The target is a toxin from Cocleimonas, possibly a single domain of it.

Target sequence (residues cited without a prefix): MANREILLRPLAEKDLEAIYDYSYQEFGEKRAVEYIHNLNKAFIKIADNPNLGSQCNYVKSGLLSFHVISHIVFFRATKTQISIIRVLHKSMDYPRHF

Starting antibody Fv (heavy chain H: and light chain L:, each numbered sequentially): VH: EVQLVESGGGLVQPGGSLRLSCAASGFTSSLKFIHWVRQAPGKGLEWVGWISALLGWTDYADSVKGRFTISADTSKNTAYLQMNSLRAEDTAVYYCARLGYSDGYWGQGTLVTVSS VL: DIQMTQSPSSLSASVGDRVTITCRASQDIEDFLAWYQQKPGKAPKLLIYSANTLQSGVPSRFSGSGSGTDFTLTISSLQPEDFATYYCQQGFDTRRTFGQGTKVEIK

All structures and effects described here come from computation, and none has been measured experimentally.

## Design 1

The mutations are H:W57→I/L:G91→I. In CDR-H2, H:W57 lies against I6, L8, N40 and F43 and hydrogen-bonds to N40, while L:G91 in CDR-L3 only grazes P10. Carrying both, the Fv is probably a weaker binder than the starting sequence, which remains the parent. L:I91 rests against P10, but H:I57 keeps only a marginal contact with N40. Losing the broad indole and its hydrogen bond is the likely cost, although neither mutation is tested alone.

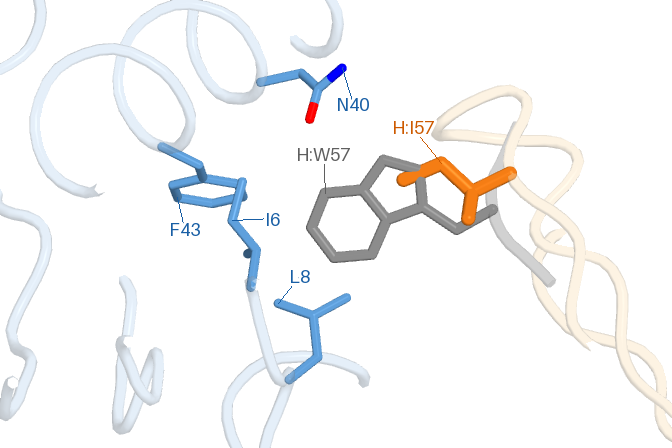
H:W57→I near I6, L8, N40 and F43, with the old side chain in gray, the new one in orange and target residues in blue. In every panel, a dashed line is a polar contact in that particular model; the text counts only contacts that most of the models share.

## Design 2

In H:S30→R/L:G91→N, the CDR-H1 serine has no stable target contact and the glycine is at the edge of P10. Predicted affinity is higher than that of the parent sequence, and this variant becomes the new parent. H:R30 reaches Y20, and L:N91 settles against P10. Either added contact could contribute, and their effects cannot be separated.

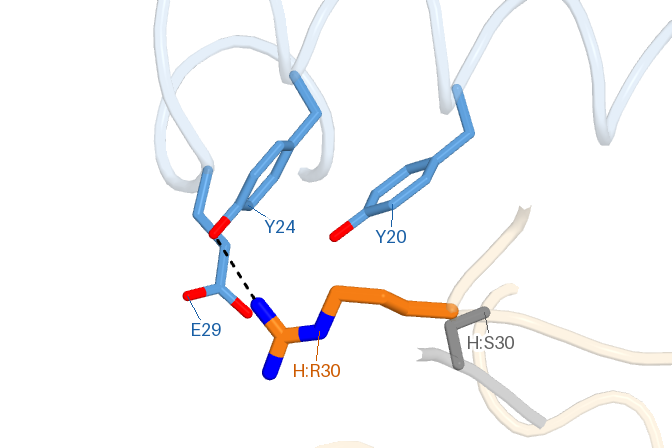
H:S30→R with target residues Y20, Y24 and E29.

## Design 3

The binder is altered by H:S29→K/H:L55→I. H:S29 in CDR-H1 hydrogen-bonds to D21, and H:L55 in CDR-H2 contacts L16 and N40, with a backbone hydrogen bond to the latter. The modelled grip on the target loosens, so the parent is retained. H:K29 lies against Y24 instead of bonding to D21. H:I55 still touches N40 but loses L16 and the hydrogen bond. H:L54 gains contacts with L16 and E17, apparently too little to compensate.

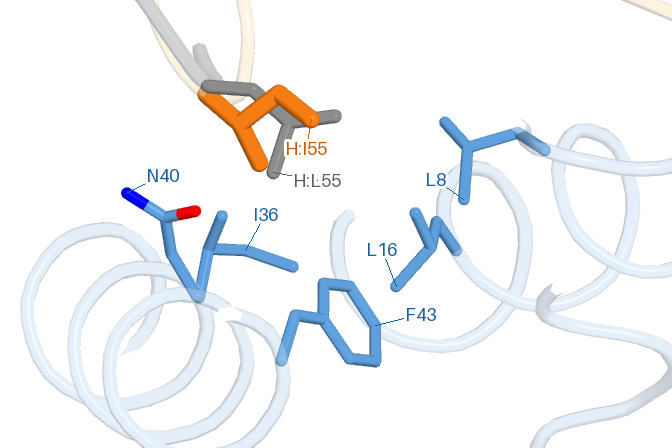
H:L55→I with target residues L8, L16, I36, N40 and F43.

## Design 4

H:S29→R/H:L55→V replaces the same serine, bonded to D21, and the same leucine, lying against L16 and N40. The pair is a large setback for predicted binding and is discarded. H:R29 moves to Y24, and H:V55 keeps only its packing against N40. Valine is shorter than leucine and plausibly cannot reach L16, though the lost D21 bond may also matter.

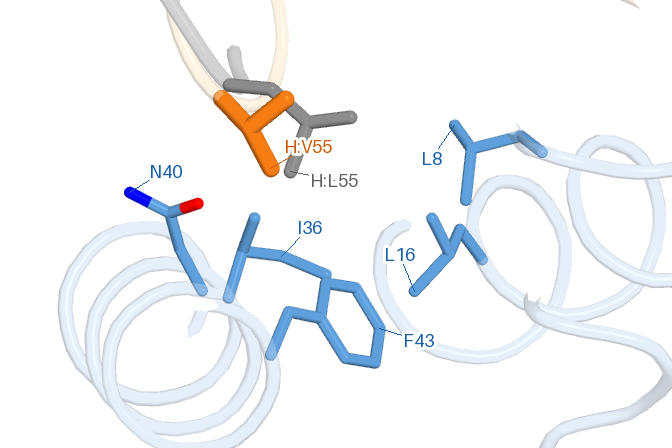
H:L55→V with target residues L8, L16, I36, N40 and F43.

## Design 5

H:F33→A/H:L54→I changes a CDR-H1 ring that covers L8, E13 and E17 and a CDR-H2 leucine that touches Y20. With these mutations, the Fv probably binds about as well as the parent sequence, which is kept. H:A33 retains E13 and forms a backbone hydrogen bond to E17, while H:I54 spans L16, E17 and Y20. Nearby, H:T28 bonds to D21 and H:S29 meets Y20 and Y24, but H:W57 leaves L8 and L:F32 leaves P10. Gains and losses appear to cancel.

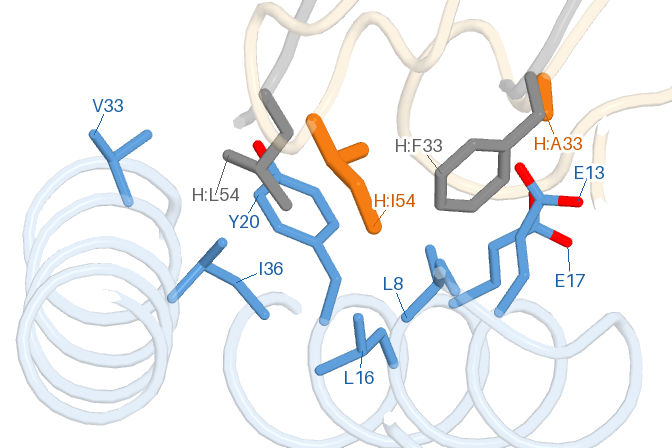
H:F33→A/H:L54→I with target residues L8, E13, L16, E17, Y20, V33 and I36.

## Design 6

H:K32→S/H:F33→R replaces a CDR-H1 lysine that here only brushes E17, together with the phenylalanine over L8, E13 and E17. Computed affinity is much lower than the parent's, and neither mutation is kept. H:S32 hydrogen-bonds to E17 and H:R33 forms a salt bridge with E13, but the arginine does not reach L8. L:T94 gains contact with L8, and L:E30 loses a salt bridge with R9. The new polar bonds may be a poor exchange for aromatic packing.

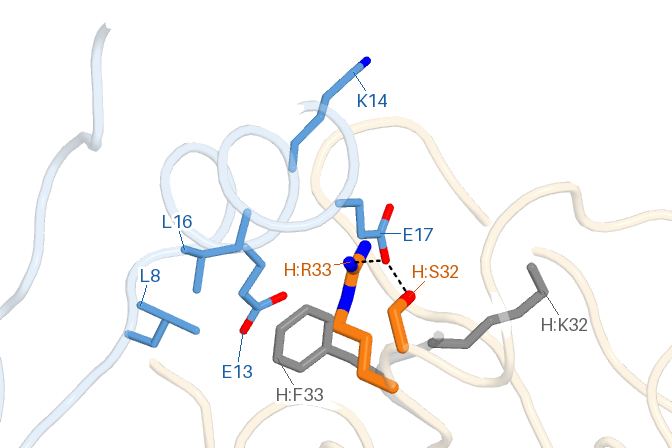
H:K32→S/H:F33→R with target residues L8, E13, K14, L16 and E17.

## Design 7

The binder is altered by H:L55→I alone, at the leucine that contacts L16 and N40. Its predicted hold on the target is greatly loosened, and the parent stands. As in design 3, the L16 contact and the backbone hydrogen bond to N40 disappear, although L:T94 gains a bond to the L8 backbone. The two side chains are isomers, so shape is the likely cause: branching next to the backbone, shared by isoleucine and valine, seems to fit poorly here.

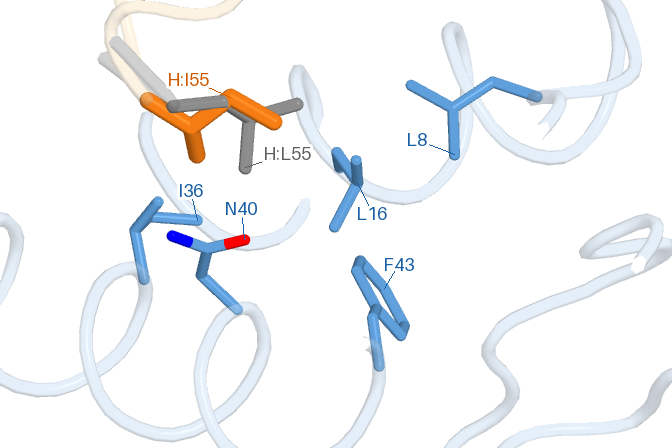
H:L55→I with target residues L8, L16, I36, N40 and F43.

## Design 8

H:L31→Y/H:L55→G changes a CDR-H1 leucine with no persistent target contact and the leucine against L16 and N40. The combination is a major setback for modelled binding and is dropped. The complex cannot be placed reliably, so no new contacts can be assigned. Removing the H:L55 side chain is a plausible cause, but the bulky tyrosine could also disturb its own loop.

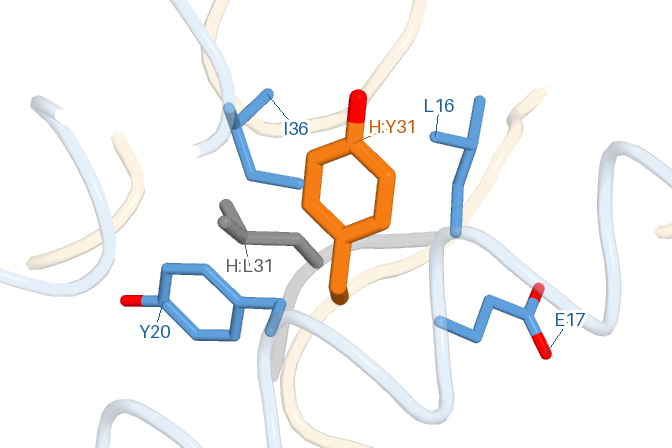
H:L31→Y with target residues L16, E17, Y20 and I36.

## Design 9

H:K32→V replaces the lysine that lightly touches E17. Carrying it, the Fv is probably much the same binder as the parent sequence, which stays in place. H:V32 sits against E17, while H:L55 loses L16. The lysine's charge appears to contribute little in this parent, where it forms no steady salt bridge.

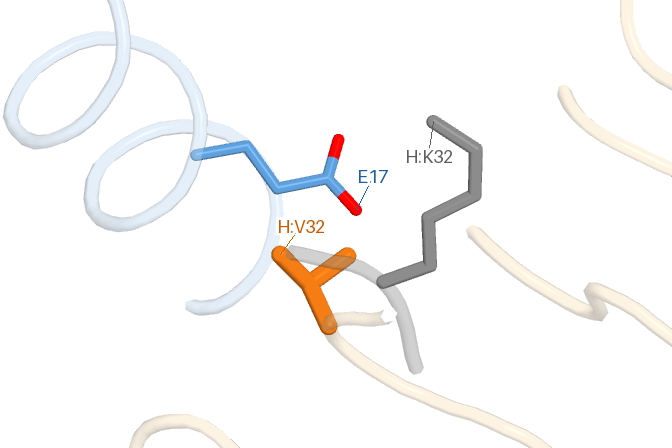
H:K32→V with target residue E17.

## Design 10

H:L54→I is made alone, at the leucine touching Y20. Predicted affinity is higher, and the variant becomes the parent sequence. H:I54 keeps Y20 and adds L16 and I36, while H:L55 gives up L16. Isoleucine probably fits this hydrophobic patch between the target's helices better, even though the same exchange is unfavorable one residue along. The result also suggests that H:F33→A offset a gain in design 5.

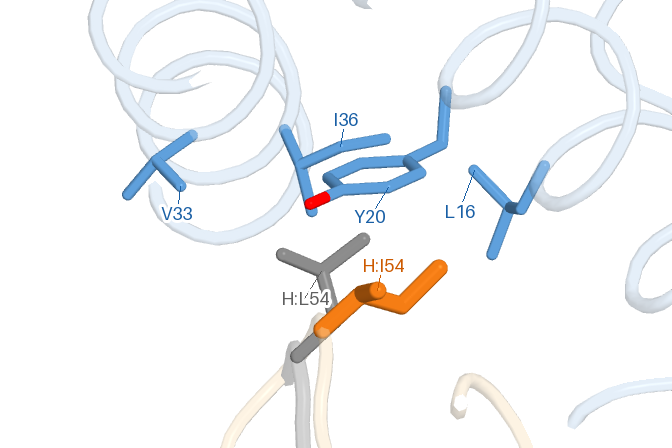
H:L54→I with target residues L16, Y20, V33 and I36.

## Design 11

The binder is altered by H:F33→R, replacing the ring over L8, E13 and E17. Its computed grip weakens, and the mutation is not carried forward. H:R33 forms salt bridges with both glutamates, H:I54 gains E17, and H:D103 no longer sits close to the like charge of E17. These changes look favorable, but position 33 loses L8, as it does with alanine. That hydrophobic contact may be worth more than salt bridges, which require charged groups to shed water.

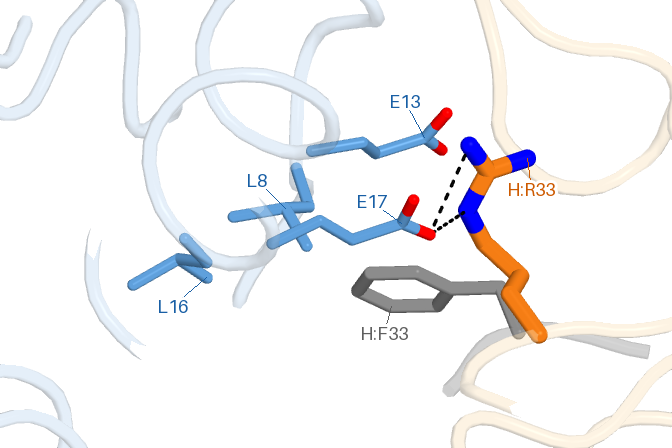
H:F33→R with target residues L8, E13, L16 and E17.

## Design 12

H:G100→T adds a side chain to a CDR-H3 position with no lasting target contact. It is a setback for predicted binding, so the parent is unchanged. H:T100 makes no steady contact either, while H:L55 regains L16 and H:D103 is no longer near E17. These contacts do not explain the decline; the loop may need a backbone conformation that favors glycine.

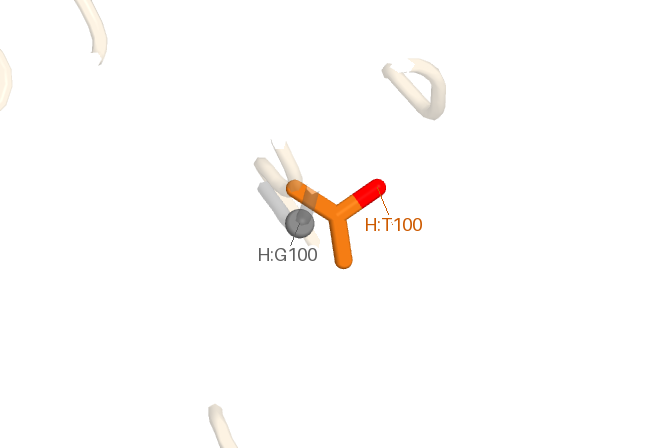
H:G100→T, with no target residue close enough to be drawn.

## Design 13

L:R96→F replaces the CDR-L3 arginine that forms a salt bridge with E13. With this mutation, the Fv is probably a far weaker binder than the parent sequence, which is retained. L:F96 merely skims P10, and H:L55 recovers L16. The ring cannot pair with E13 and finds little surface to cover, so the lost charge pair is the likely explanation.

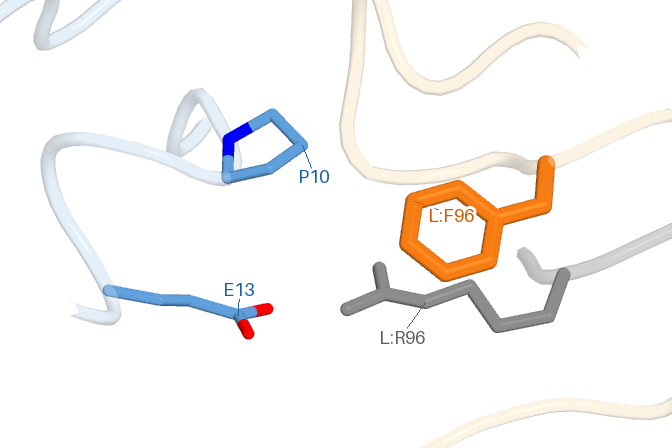
L:R96→F with target residues P10 and E13.

## Design 14

The mutations are H:K32→R/H:G100→T. In the current parent, H:K32 lies along E17, Y20 and D21 and forms a salt bridge with D21, whereas H:G100 has no stable contact. Modelled affinity is much lower, and the pair is discarded. H:R32 keeps E17 and Y20 but loses D21, and H:T100 stays off the target. H:Y101 gains a hydrogen bond to K14, and H:D103 leaves E17. The decline exceeds that of H:G100→T alone, suggesting an added cost from arginine.

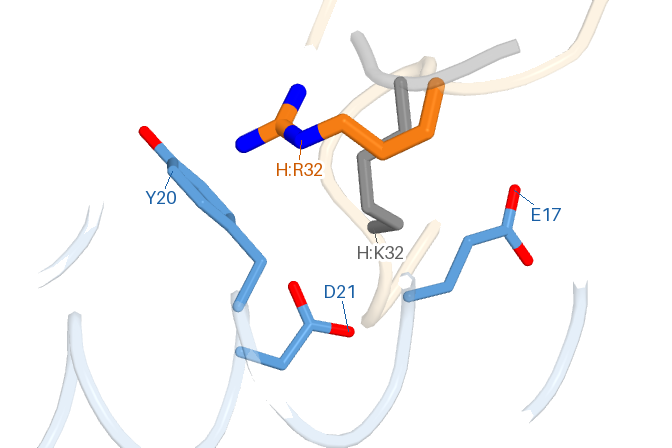
H:K32→R with target residues E17, Y20 and D21.

## Design 15

The binder is altered by L:F92→W, at a CDR-L3 ring lying against R9. Its predicted grip is loosened, and the parent is kept. L:W92 maintains that contact and adds a backbone hydrogen bond to R9. The contacts therefore give no clear reason, though the larger ring may be harder to accommodate.

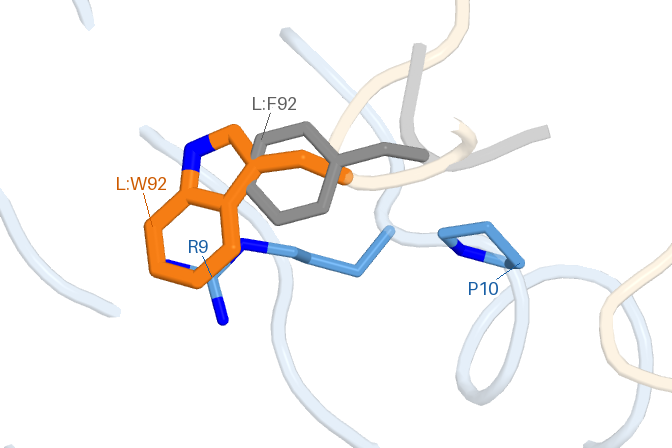
L:F92→W with target residues R9 and P10.

## Design 16

H:A53→T/L:T94→N changes a CDR-H2 alanine without steady target contact and a CDR-L3 threonine in slight contact with L8 and E13. The pair improves computed binding and is adopted into the parent sequence. H:T53 remains off the target, while L:N94 hydrogen-bonds to the backbone of I6 and L8 and lies against L7. H:L55 regains L16 and its N40 backbone bond, L:F32 gains R9, and H:W57 loses L8. The asparagine amide, both donor and acceptor, suits an exposed strand edge, but an indirect contribution from H:T53 cannot be excluded.

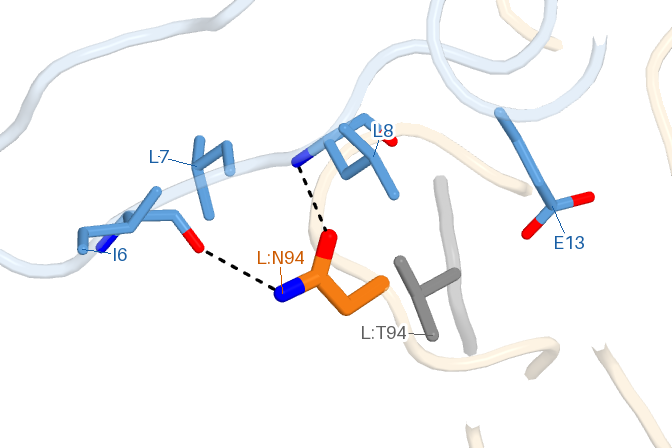
L:T94→N with target residues I6, L7, L8 and E13.

## Design 17

In H:K32→R/L:F92→W, the lysine contacts E17 and Y20 and pairs with D21, and the phenylalanine lies against R9 with a backbone hydrogen bond to it. Carrying both mutations, the Fv is probably a much weaker binder, and the parent stands. H:R32 preserves the lysine's contacts, including the salt bridge, so loss of that bridge cannot be a general explanation for the arginine variants. L:W92 keeps its packing but loses the hydrogen bond. The H:L55 bond to N40 and the L:N94 bond to I6 also disappear, and H:D103 leaves E17. The bulkier pair may shift the whole interface.

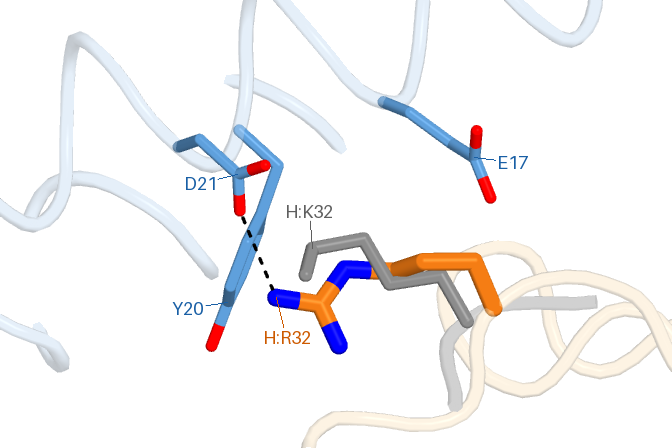
H:K32→R with target residues E17, Y20 and D21.

## Final sequence and target preferences

Design 16 is the best overall, with a confidently modelled interface and far stronger predicted binding than the starting Fv. It carries H:S30→R/H:A53→T/H:L54→I/L:G91→N/L:T94→N, of which only H:L54→I is tested alone. The H:R30 contact with Y20 does not persist in this model.

Final sequence: VH: EVQLVESGGGLVQPGGSLRLSCAASGFTSRLKFIHWVRQAPGKGLEWVGWISTILGWTDYADSVKGRFTISADTSKNTAYLQMNSLRAEDTAVYYCARLGYSDGYWGQGTLVTVSS VL: DIQMTQSPSSLSASVGDRVTITCRASQDIEDFLAWYQQKPGKAPKLLIYSANTLQSGVPSRFSGSGSGTDFTLTISSLQPEDFATYYCQQNFDNRRTFGQGTKVEIK

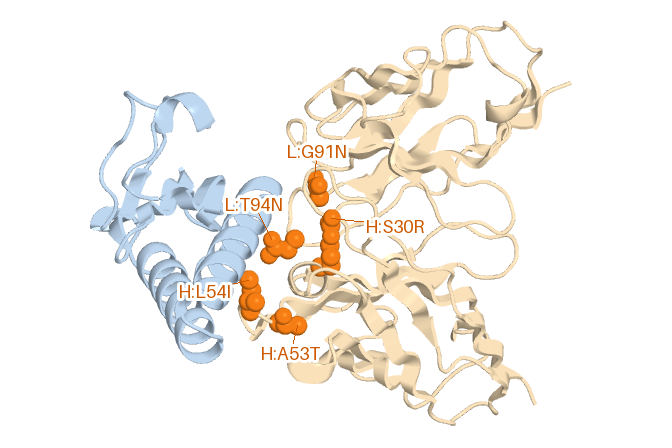
The final complex, with the target in pale blue, the binder in pale orange and side chains that differ from the start as orange spheres.

The predictions favor closely fitted hydrophobic side chains over the target's nonpolar surface: H:I54 against L16, Y20 and I36, H:L55 against L16 and N40, H:W57 against I6, N40 and F43, and H:F33 against L8, E13 and E17. Along the strand and the adjoining R9 and P10, they favor an amide at L:94 for backbone hydrogen bonds, phenylalanine at L:92 and possibly asparagine at L:91. Among the acidic residues, E13 appears to need the positive charge of L:R96. E17 pairs with H:R98, which is never varied, and D21 with H:S29 and H:K32, although valine is tolerated at H:32 in an earlier parent.

The predictions disfavor β-branched residues at H:55, arginine at H:33, threonine at H:100, tryptophan at L:92 and phenylalanine at L:96. On the evidence of paired mutations only, they also disfavor shrinking H:W57, long basic residues at H:29 and arginine at H:32. An added salt bridge or hydrogen bond does not by itself raise predicted affinity, particularly when it displaces well-fitted packing.